# Residue swaps in a minibinder against an ester cyclase

Target, an ester cyclase from Solirubrobacter (the sequence may be one domain of it): MTNTALVHRYLEAWNTGDLDAFDALIAPDYVNHSPGLPDPQPGPEGLKPIVAAMRRDTPDLRFELLRIVDGGDHVCVHTRVHPFNALQMQIERIHDDQIAEHWRVTQP

Starting design, a 69-residue minibinder: SLSGLNPNLSEEEKKTLKEFLKMFRKMPTKKQKFPKEMKAAKRFGIKVVKEKLKAAGEDDDDDDDDDDV

Computed backbone of the complex, before any changes:
Amino acid sequence: MTNTALVHRYLEAWNTGDLDAFDALIAPDYVNHSPGLPDPQPGPEGLKPIVAAMRRDTPDLRFELLRIVDGGDHVCVHTRVHPFNALQMQIERIHDDQIAEHWRVTQP
Amino acid sequence: SLSGLNPNLSEEEKKTLKEFLKMFRKMPTKKQKFPKEMKAAKRFGIKVVKEKLKAAGEDDDDDDDDDDV
Repeated sequence: MTNTALVHRYLEAWNTGDLDAFDALIAPDYVNHSPGLPDPQPGPEGLKPIVAAMRRDTPDLRFELLRIVDGGDHVCVHTRVHPFNALQMQIERIHDDQIAEHWRVTQP
Repeated sequence: SLSGLNPNLSEEEKKTLKEFLKMFRKMPTKKQKFPKEMKAAKRFGIKVVKEKLKAAGEDDDDDDDDDDV
């Protein structure tokens, strides 16, 4: 699977609430550097509750992929976050066809 | 290795990375809810994008962007 396809599936899982999909997409030692997160468990089990809670609070939450550049071991991603119309920059570190680390900054 | 240079980036992808670099550099951190975490993510984003541009053969002077004065 290409890194671009991996990121597309990752965003689709967020957008649909398909939490089980993260088991294949997220590395077991995954670290989420998103600002403001409580110290989550590593791996998909740390991510799933965050996704579930955000979608519960905002049922029409959707990340729209605007631009993506596959830099090899890191993928650079630009998204729009609905319904807030906020712009987001993300860096995804790829290891063994899984997302192993995640950084993000958001522009209100 | 030479593969680390990533010569396969298109001209459009390189242009996109230059735009991402500008976007990361302009990201405000002081008025954010989590300024330390935002600053760290911003610095990492800048680092990654600069490394990928350099590996793609872009002539970034790497003008000592760490000049924080």

The site on the target was mostly a β-sheet face. Its strands offered Arg67, Val69, His74, Cys76, His78, Met89, Ile91, Trp103, Val105 and Gln107, and neighbouring loops added Pro35, Gly36, Gly71 and Asp73. The surface was therefore largely nonpolar, with a positive charge at Arg67, a negative one at Asp73 and exposed backbone in the loops.

The binder met it with two helices. Helix 1 placed Leu17, Phe20, Met23 and Phe24 over the sheet, while its Glu19 formed a salt bridge with the target's Arg67. Helix 2 contributed Met38, Ala41, Phe44 and Val48, with Glu37 and Lys52 reaching the loops. All structures and all effects on binding described here were computed by prediction models, and none was measured in a laboratory.

Each variant below was built on the best design so far and compared with it.

## 1. Phe24 to Met

This variant carried a single swap in helix 1, Phe24 to Met. It ranked far worse, and the starting design was kept. Phe24 had sat against the target's Met89, Ile91 and Val105, in the middle of the sheet. With Met24 the model gave no reliable placement of the binder, so no new contacts can be read. Met is also nonpolar, so hydrophobicity alone was apparently not enough; the loss of the aromatic ring may have mattered.

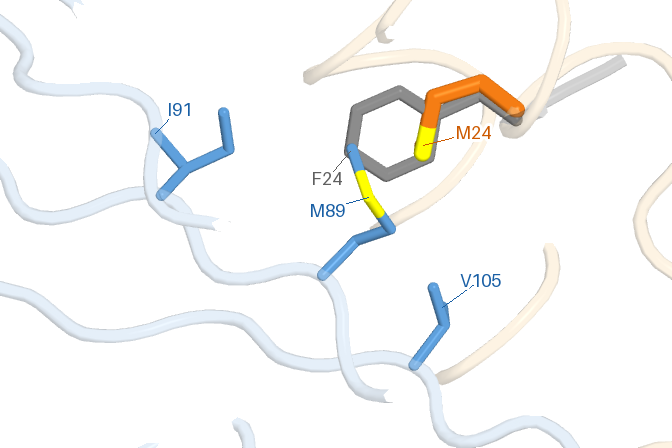
Close-up of Phe24 to Met, with the variant laid onto the earlier design's pose; old side chain gray, new one orange, and target residues Met89, Ile91 and Val105 blue. The close-ups each come from a single predicted structure, whose polar contacts are dashed; some don't hold up in repeat predictions, and the text doesn't count them.

## 2. Glu13 to Asp and Met38 to Gln

Two swaps were made together: Glu13 to Asp in helix 1 and Met38 to Gln in helix 2. The variant was predicted to boost binding and became the best design so far. Asp13 kept the contact Glu13 had made with the target's Val69. Gln38 still lay against the target's Val105, as Met38 had, and its side chain added a hydrogen bond to the backbone of Thr106. The binder's Met27 also reached the target's Met89. The new hydrogen bond is a plausible source of the gain, since Gln can bond where Met cannot, but the two swaps were not tested apart.

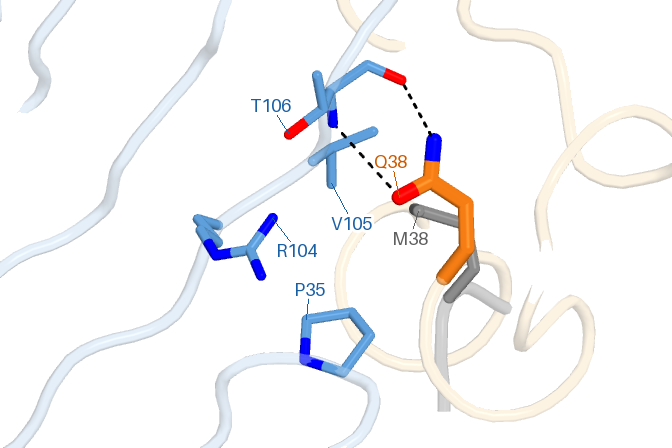
Close-up of Met38 to Gln near target residues Pro35, Arg104, Val105 and Thr106.

## 3. Glu37 to Lys, Phe44 to Ile and Lys52 to Glu

This variant combined three helix 2 swaps: Glu37 to Lys, Phe44 to Ile and Lys52 to Glu. It ranked about the same, and the best design so far was retained. Lys37 still touched the target's Pro35 but lost the hydrogen bond to the backbone of Gly36. Ile44 kept Trp103 and gave up His74 and Ile91. Glu52 kept only its contact with Gly71, losing a hydrogen bond there and the salt bridge with Asp73, as expected when a positive charge becomes negative. Elsewhere, the binder's Asn6 lost a hydrogen bond to the target's Asp70 backbone, while Pro28 gained contact with Pro108. So many losses without a drop in rank are not explained by the contacts.

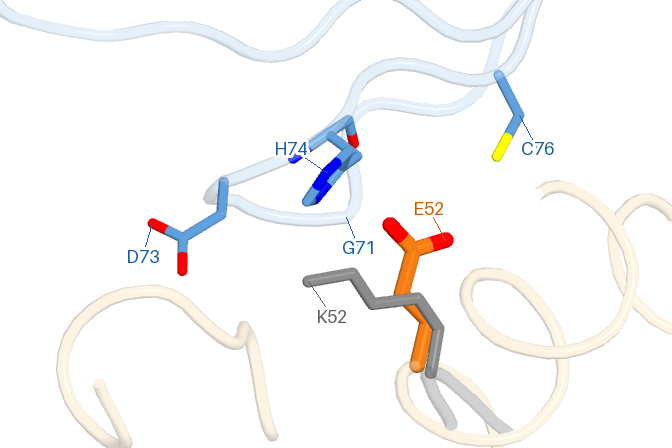
Close-up of Lys52 to Glu near target residues Gly71, Asp73, His74 and Cys76.

## 4. Thr16 to Glu

The swap here was Thr16 to Glu, in helix 1. Binding was predicted to diminish greatly, and the variant was dropped. Thr16 had made a hydrogen bond to the target's Arg67 and lain against both Arg67 and Val69. Glu16 gained a salt bridge with Arg67 and kept Val69, yet the whole pose shifted, and the binder's Phe44 lost His74 and Ile91. Because Glu19 already paired with Arg67, a second acid there may have added little to offset the disturbance.

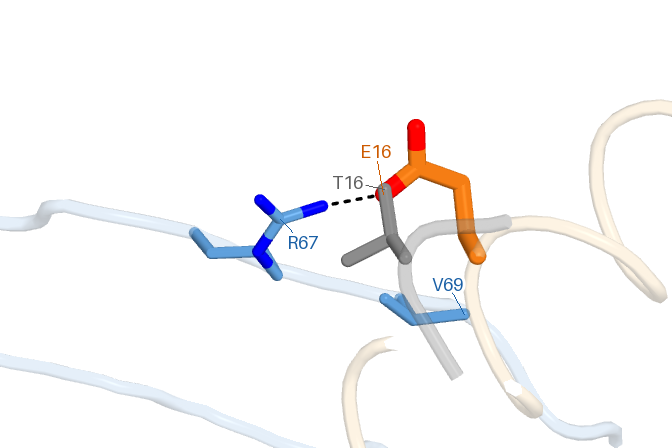
Close-up of Thr16 to Glu near target residues Arg67 and Val69.

## 5. Glu19 to Pro

In this variant Glu19, within helix 1, was changed to Pro. It ranked far worse, so Glu19 stayed. Glu19 had held the salt bridge with the target's Arg67. Pro has no charge to replace it, and no dependable pose was predicted. Pro also tends to disrupt a helix when placed inside one, which probably compounded the loss.

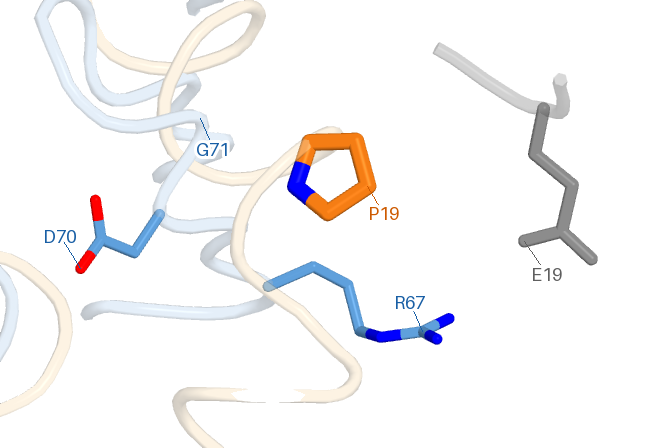
Close-up of Glu19 to Pro, with the variant laid onto the earlier design's pose, near target residues Arg67, Asp70 and Gly71.

## 6. Asn6 to Thr and Glu37 to Phe

One swap fell in the N-terminal loop, Asn6 to Thr, and one in helix 2, Glu37 to Phe. Together they ranked far worse and were not carried forward. Asn6 had bonded to the target's Asp70 backbone and touched Gly71; Glu37 had bonded to the Gly36 backbone and touched Pro35. The variant's pose was too uncertain to show what replaced these contacts. Phe cannot make Glu37's side-chain hydrogen bond, but Lys37 had lost that bond too in a variant that held level, so this loss alone is an unlikely explanation. The two swaps cannot be separated.

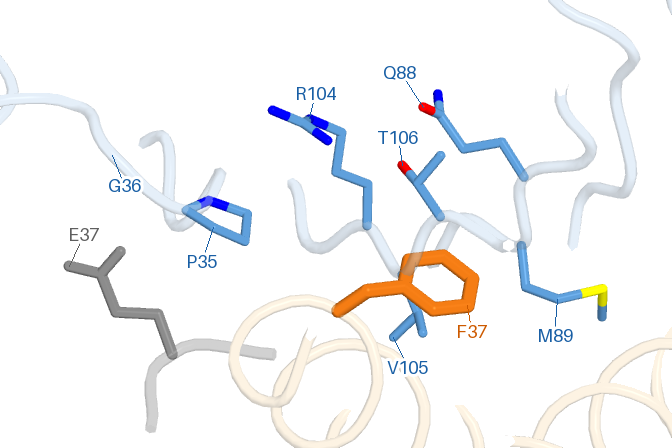
Close-up of Glu37 to Phe, with the variant laid onto the earlier design's pose, near target residues Pro35, Gly36, Gln88, Met89, Arg104, Val105 and Thr106.

## 7. Phe24 to Tyr

Position 24 was changed again, this time from Phe to Tyr. The variant ranked better and became the best design so far. Tyr24 stayed against the target's Met89 and Val105, though its contact with Ile91 was no longer seen. Tyr keeps the aromatic ring that Met lacks, which may be why this swap was tolerated. The contacts do not explain why it improved on Phe.

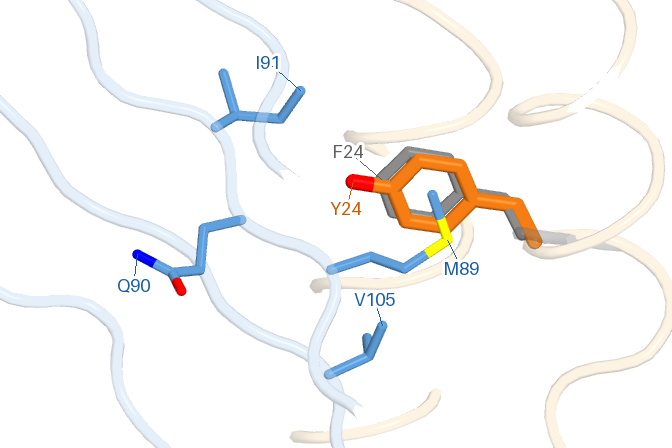
Close-up of Phe24 to Tyr near target residues Met89, Gln90, Ile91 and Val105.

## 8. Phe44 to Tyr

The same kind of swap, Phe to Tyr, was made at position 44 in helix 2. Predicted binding was about unchanged, and Phe44 was retained. Tyr44 kept all of Phe44's contacts, with the target's His74, Ile91 and Trp103, and added a hydrogen bond to His74. Around it, Glu37 gained Ser34 and Ala41 gained Trp103 and Arg104, while Phe34 lost Pro35. The extra hydrogen bond evidently brought no clear benefit by itself.

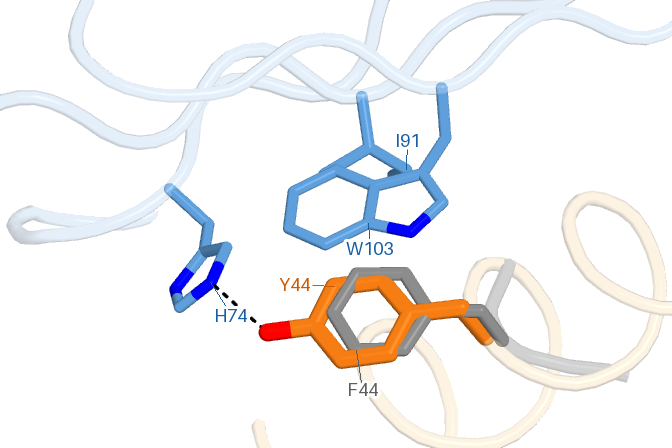
Close-up of Phe44 to Tyr near target residues His74, Ile91 and Trp103.

## 9. Leu5 to Lys and Met27 to Val

This variant joined Leu5 to Lys, in the N-terminal loop, with Met27 to Val, in the loop after helix 1. It ranked about the same and was not adopted. Neither Leu5 nor Lys5 held a steady contact with the target. Met27 had covered the target's Met89, Val105 and Gln107; the shorter Val27 kept only Val105. The neighbouring Pro28 moved its contact from Gln107 to Pro108. The level result suggests that this edge of the site can spare some contact.

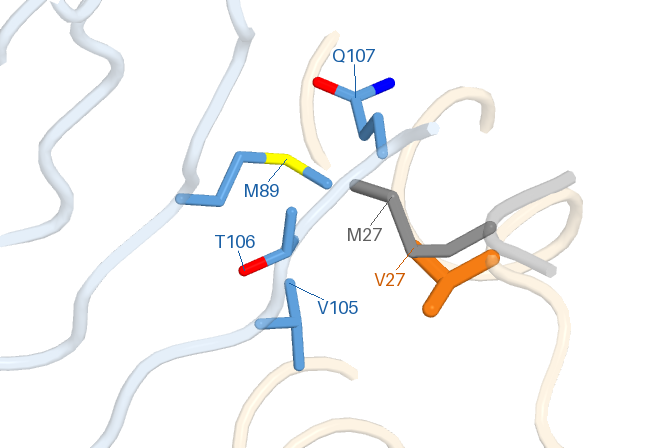
Close-up of Met27 to Val near target residues Met89, Val105, Thr106 and Gln107.

## 10. Leu9 to Gln, Leu17 to Phe and Glu19 to Asp

Three swaps were combined: Leu9 to Gln in the N-terminal loop, and Leu17 to Phe and Glu19 to Asp in helix 1. The variant was predicted to diminish binding greatly, and none of them was kept. Leu9 had only grazed the target's Val69 and Asp70. Leu17 had sat on Val69 and Cys76, and Glu19 had paired with Arg67. No trustworthy pose emerged for the variant. Phe17 is bulkier and Asp19 shorter than the residues they replaced, so either could have upset the fit, but the result cannot be assigned to one swap.

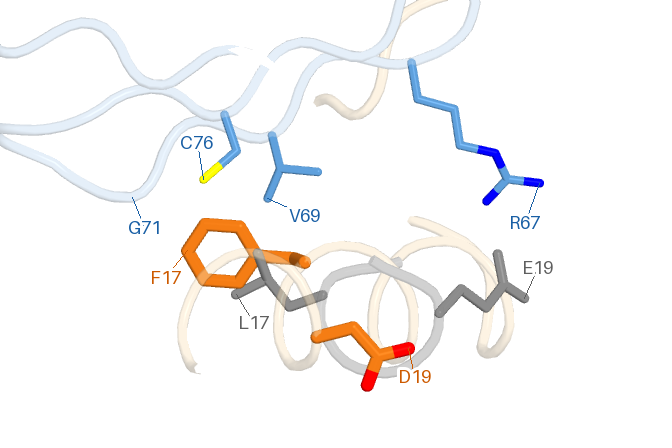
Close-up of Leu17 to Phe and Glu19 to Asp near target residues Arg67, Val69, Gly71 and Cys76.

## 11. Lys26 to Arg, Phe44 to Tyr and Lys52 to Met

Here Phe44 to Tyr returned, joined by Lys26 to Arg in helix 1 and Lys52 to Met in helix 2. The variant ranked better, and all three swaps were carried forward. Position 26 had no steady target contact before or after. Tyr44 again added its hydrogen bond to the target's His74. Lys52 had bonded to the Gly71 backbone and formed a salt bridge with Asp73; Met52 gave up both and instead covered Gly71, His74 and Cys76. The binder's N-terminal loop also drew in, with Leu2 touching His74, and Gly4 and Asn6 forming backbone-to-backbone hydrogen bonds with Asp73 and Gly71. Since Tyr44 alone had made no difference, nonpolar Met52 may have helped, though no variant isolated it.

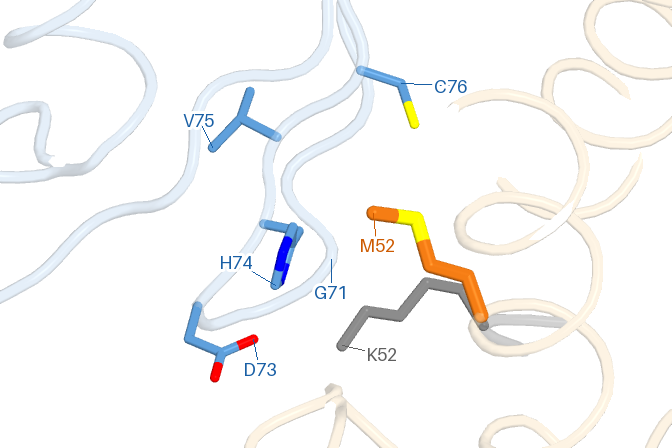
Close-up of Lys52 to Met near target residues Gly71, Asp73, His74, Val75 and Cys76.

## 12. Tyr24 to Phe and Met52 to Lys

This variant reversed two earlier changes, with Tyr24 to Phe and Met52 to Lys. It ranked worse, and Tyr24 and Met52 stayed. Phe24 touched the same target residues as Tyr24: Met89, Ile91 and Val105. Lys52 recovered its hydrogen bond to the Gly71 backbone and its salt bridge with Asp73, but lost His74 and Cys76. The N-terminal loop loosened too, as Leu2 left His74 and Asn6 left Gly71. The polar contacts apparently did not repay the lost nonpolar cover, although the share due to each swap is unknown.

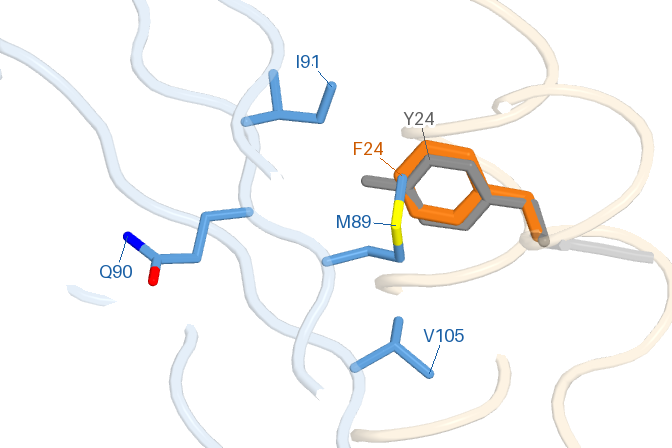
Close-up of Tyr24 to Phe near target residues Met89, Gln90, Ile91 and Val105.

## 13. Tyr24 to Gln

A single swap replaced Tyr24 with Gln. Predicted binding diminished, and Tyr24 was kept. Tyr24 had spanned the target's Met89, Ile91 and Val105, whereas Gln24 held only Met89. Gln has no aromatic ring to cover this nonpolar patch, which probably accounts for the decline.

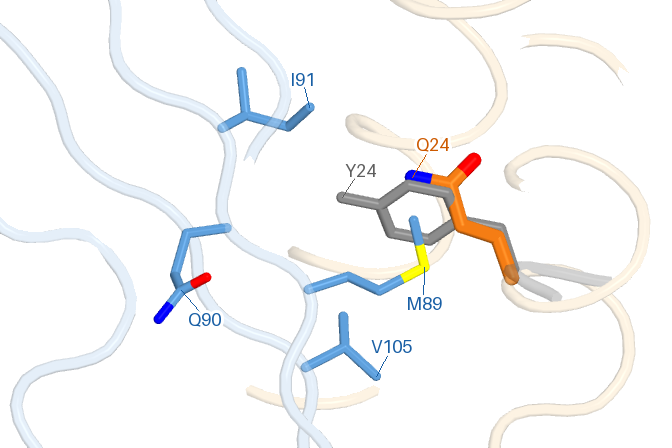
Close-up of Tyr24 to Gln near target residues Met89, Gln90, Ile91 and Val105.

## 14. Leu17 to Tyr, Glu37 to Asp and Lys42 to Leu

The swaps were Leu17 to Tyr in helix 1, with Glu37 to Asp and Lys42 to Leu in helix 2. The combination ranked far worse and was set aside. Tyr17 kept the target's Val69 and Cys76 and even gained a hydrogen bond to the Gly71 backbone. Asp37, one carbon shorter than Glu, lost every steady contact, including those with Ser34 and the Gly36 backbone. Position 42 only grazed Val105 in either form. Tyr24 also lost Ile91. The bulk of Tyr17 may have been costly despite its new bond, but the swaps were not separated.

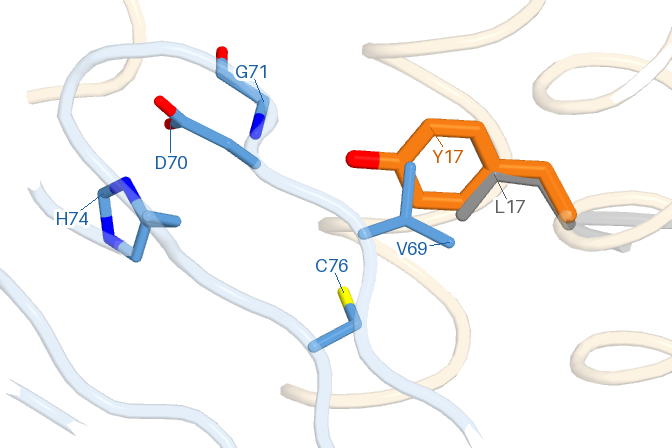
Close-up of Leu17 to Tyr near target residues Val69, Asp70, Gly71, His74 and Cys76.

## 15. Gln32 to Ile

The change was Gln32 to Ile, in the loop between the helices. It left the ranking about the same, and Gln32 remained. Gln32 had made only marginal contact with the target's Thr106 and Pro108, and Ile32 made equally slight contact with Pro108 alone. Nearby, Phe34 gained Pro35, while Glu37 lost Ser34 and Ala41 lost Arg104. A side chain so lightly engaged probably has little influence.

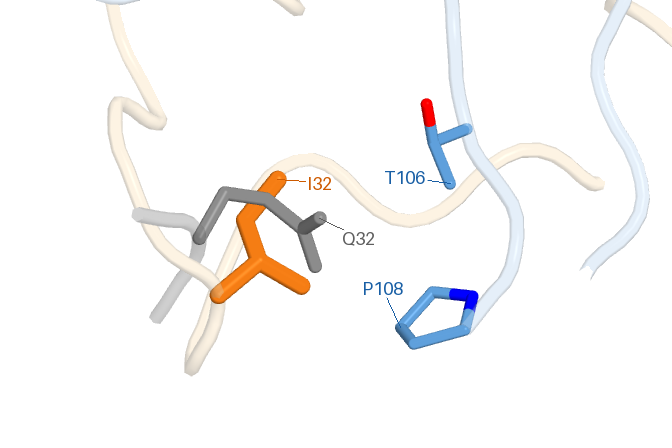
Close-up of Gln32 to Ile near target residues Thr106 and Pro108.

## 16. Leu17 to Val and Ala41 to Asn

Leu17 to Val in helix 1 was paired with Ala41 to Asn in helix 2. The variant held level with the best design so far, which stayed in place. Val17, being smaller, kept the target's Val69 but lost Cys76. Asn41 kept Trp103 and gained side-chain hydrogen bonds to the backbones of His33 and Arg104. Met52 reached Val69, while Tyr24 lost Ile91 and Val105. Gains and losses may simply have offset one another.

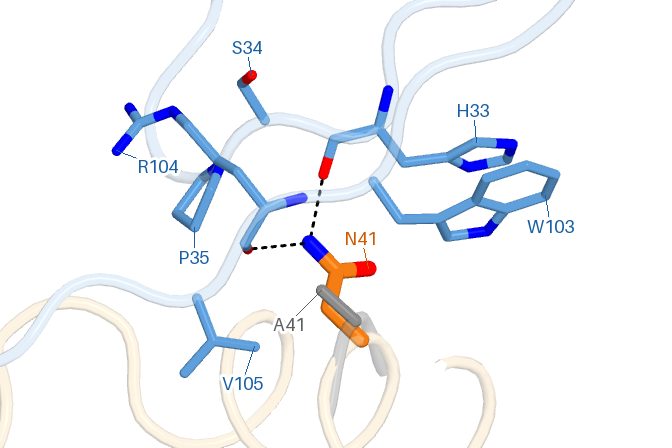
Close-up of Ala41 to Asn near target residues His33, Ser34, Pro35, Trp103, Arg104 and Val105.

## 17. Phe20 to Tyr, Ala41 to Leu and Val48 to Ala

This variant combined Phe20 to Tyr in helix 1 with Ala41 to Leu and Val48 to Ala in helix 2. It ranked far worse, and all three original residues were kept. Tyr20 retained the target's Arg67, Cys76, His78 and Met89 and added a hydrogen bond to the Arg67 backbone. Leu41 kept Trp103, lost Arg104, and gained His33 and Pro35. Ala48 kept Ile91 but lost His74, as its smaller side chain would suggest. Tyr24 also lost Ile91, and Met27 lost Met89. Those losses may have contributed, but they hardly account for so large a drop, and no single swap can be blamed.

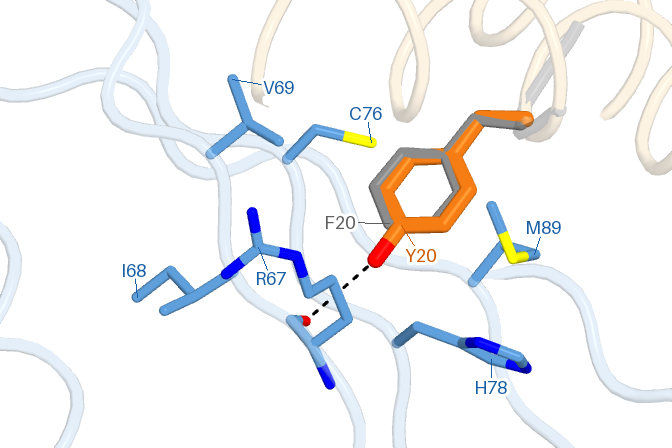
Close-up of Phe20 to Tyr near target residues Arg67, Ile68, Val69, Cys76, His78 and Met89.

## The overall best design

The best design overall was the one reached with Arg26, Tyr44 and Met52, which also carried Asp13, Tyr24 and Gln38. It ranked far better than the starting design, and its pose was predicted with confidence.

Final design: SLSGLNPNLSEEDKKTLKEFLKMYRRMPTKKQKFPKEQKAAKRYGIKVVKEMLKAAGEDDDDDDDDDDV

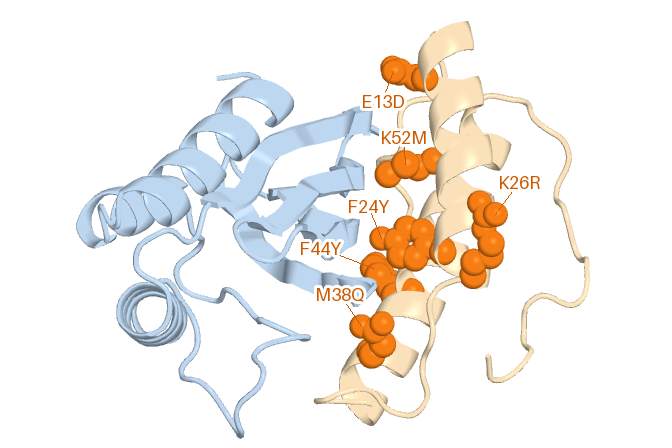
The whole final complex, with the target pale blue, the binder pale orange, and the side chains that differ from the start shown as orange spheres.

## What this target wants from a binder

The predictions favored an aromatic residue at position 24, over the target's Met89, Ile91 and Val105. Tyr ranked above Phe, while Gln and especially Met fell behind. Position 44, facing His74, Ile91 and Trp103, accepted Phe or Tyr about equally.

Near Arg67, they favored keeping Glu19 for its salt bridge and Thr16 beside it. Pro at 19 and a further acid at 16 each ranked far worse alone. At position 17, a medium-sized nonpolar residue seemed to suit Val69 and Cys76: Leu was kept and Val appeared in a level variant, whereas Phe and Tyr appeared only in poor combinations.

In helix 2, Gln38, with its hydrogen bond to the Thr106 backbone, and Met52, over Gly71, His74 and Cys76, both arrived in improved combinations. Their individual value is likely but unproven. Glu37 is a cautious choice for the Gly36 loop, since Phe and Asp there occurred in much poorer variants, though Lys occurred in a level one. Phe20, Ala41 and Val48 are also best kept for now, because their joint replacement ranked far worse.

Positions 5, 27 and 32 appeared more forgiving. The main things to avoid are losing the aromatic ring at 24, putting Pro inside helix 1, and assuming that an added hydrogen bond or salt bridge will make up for a disturbed fit.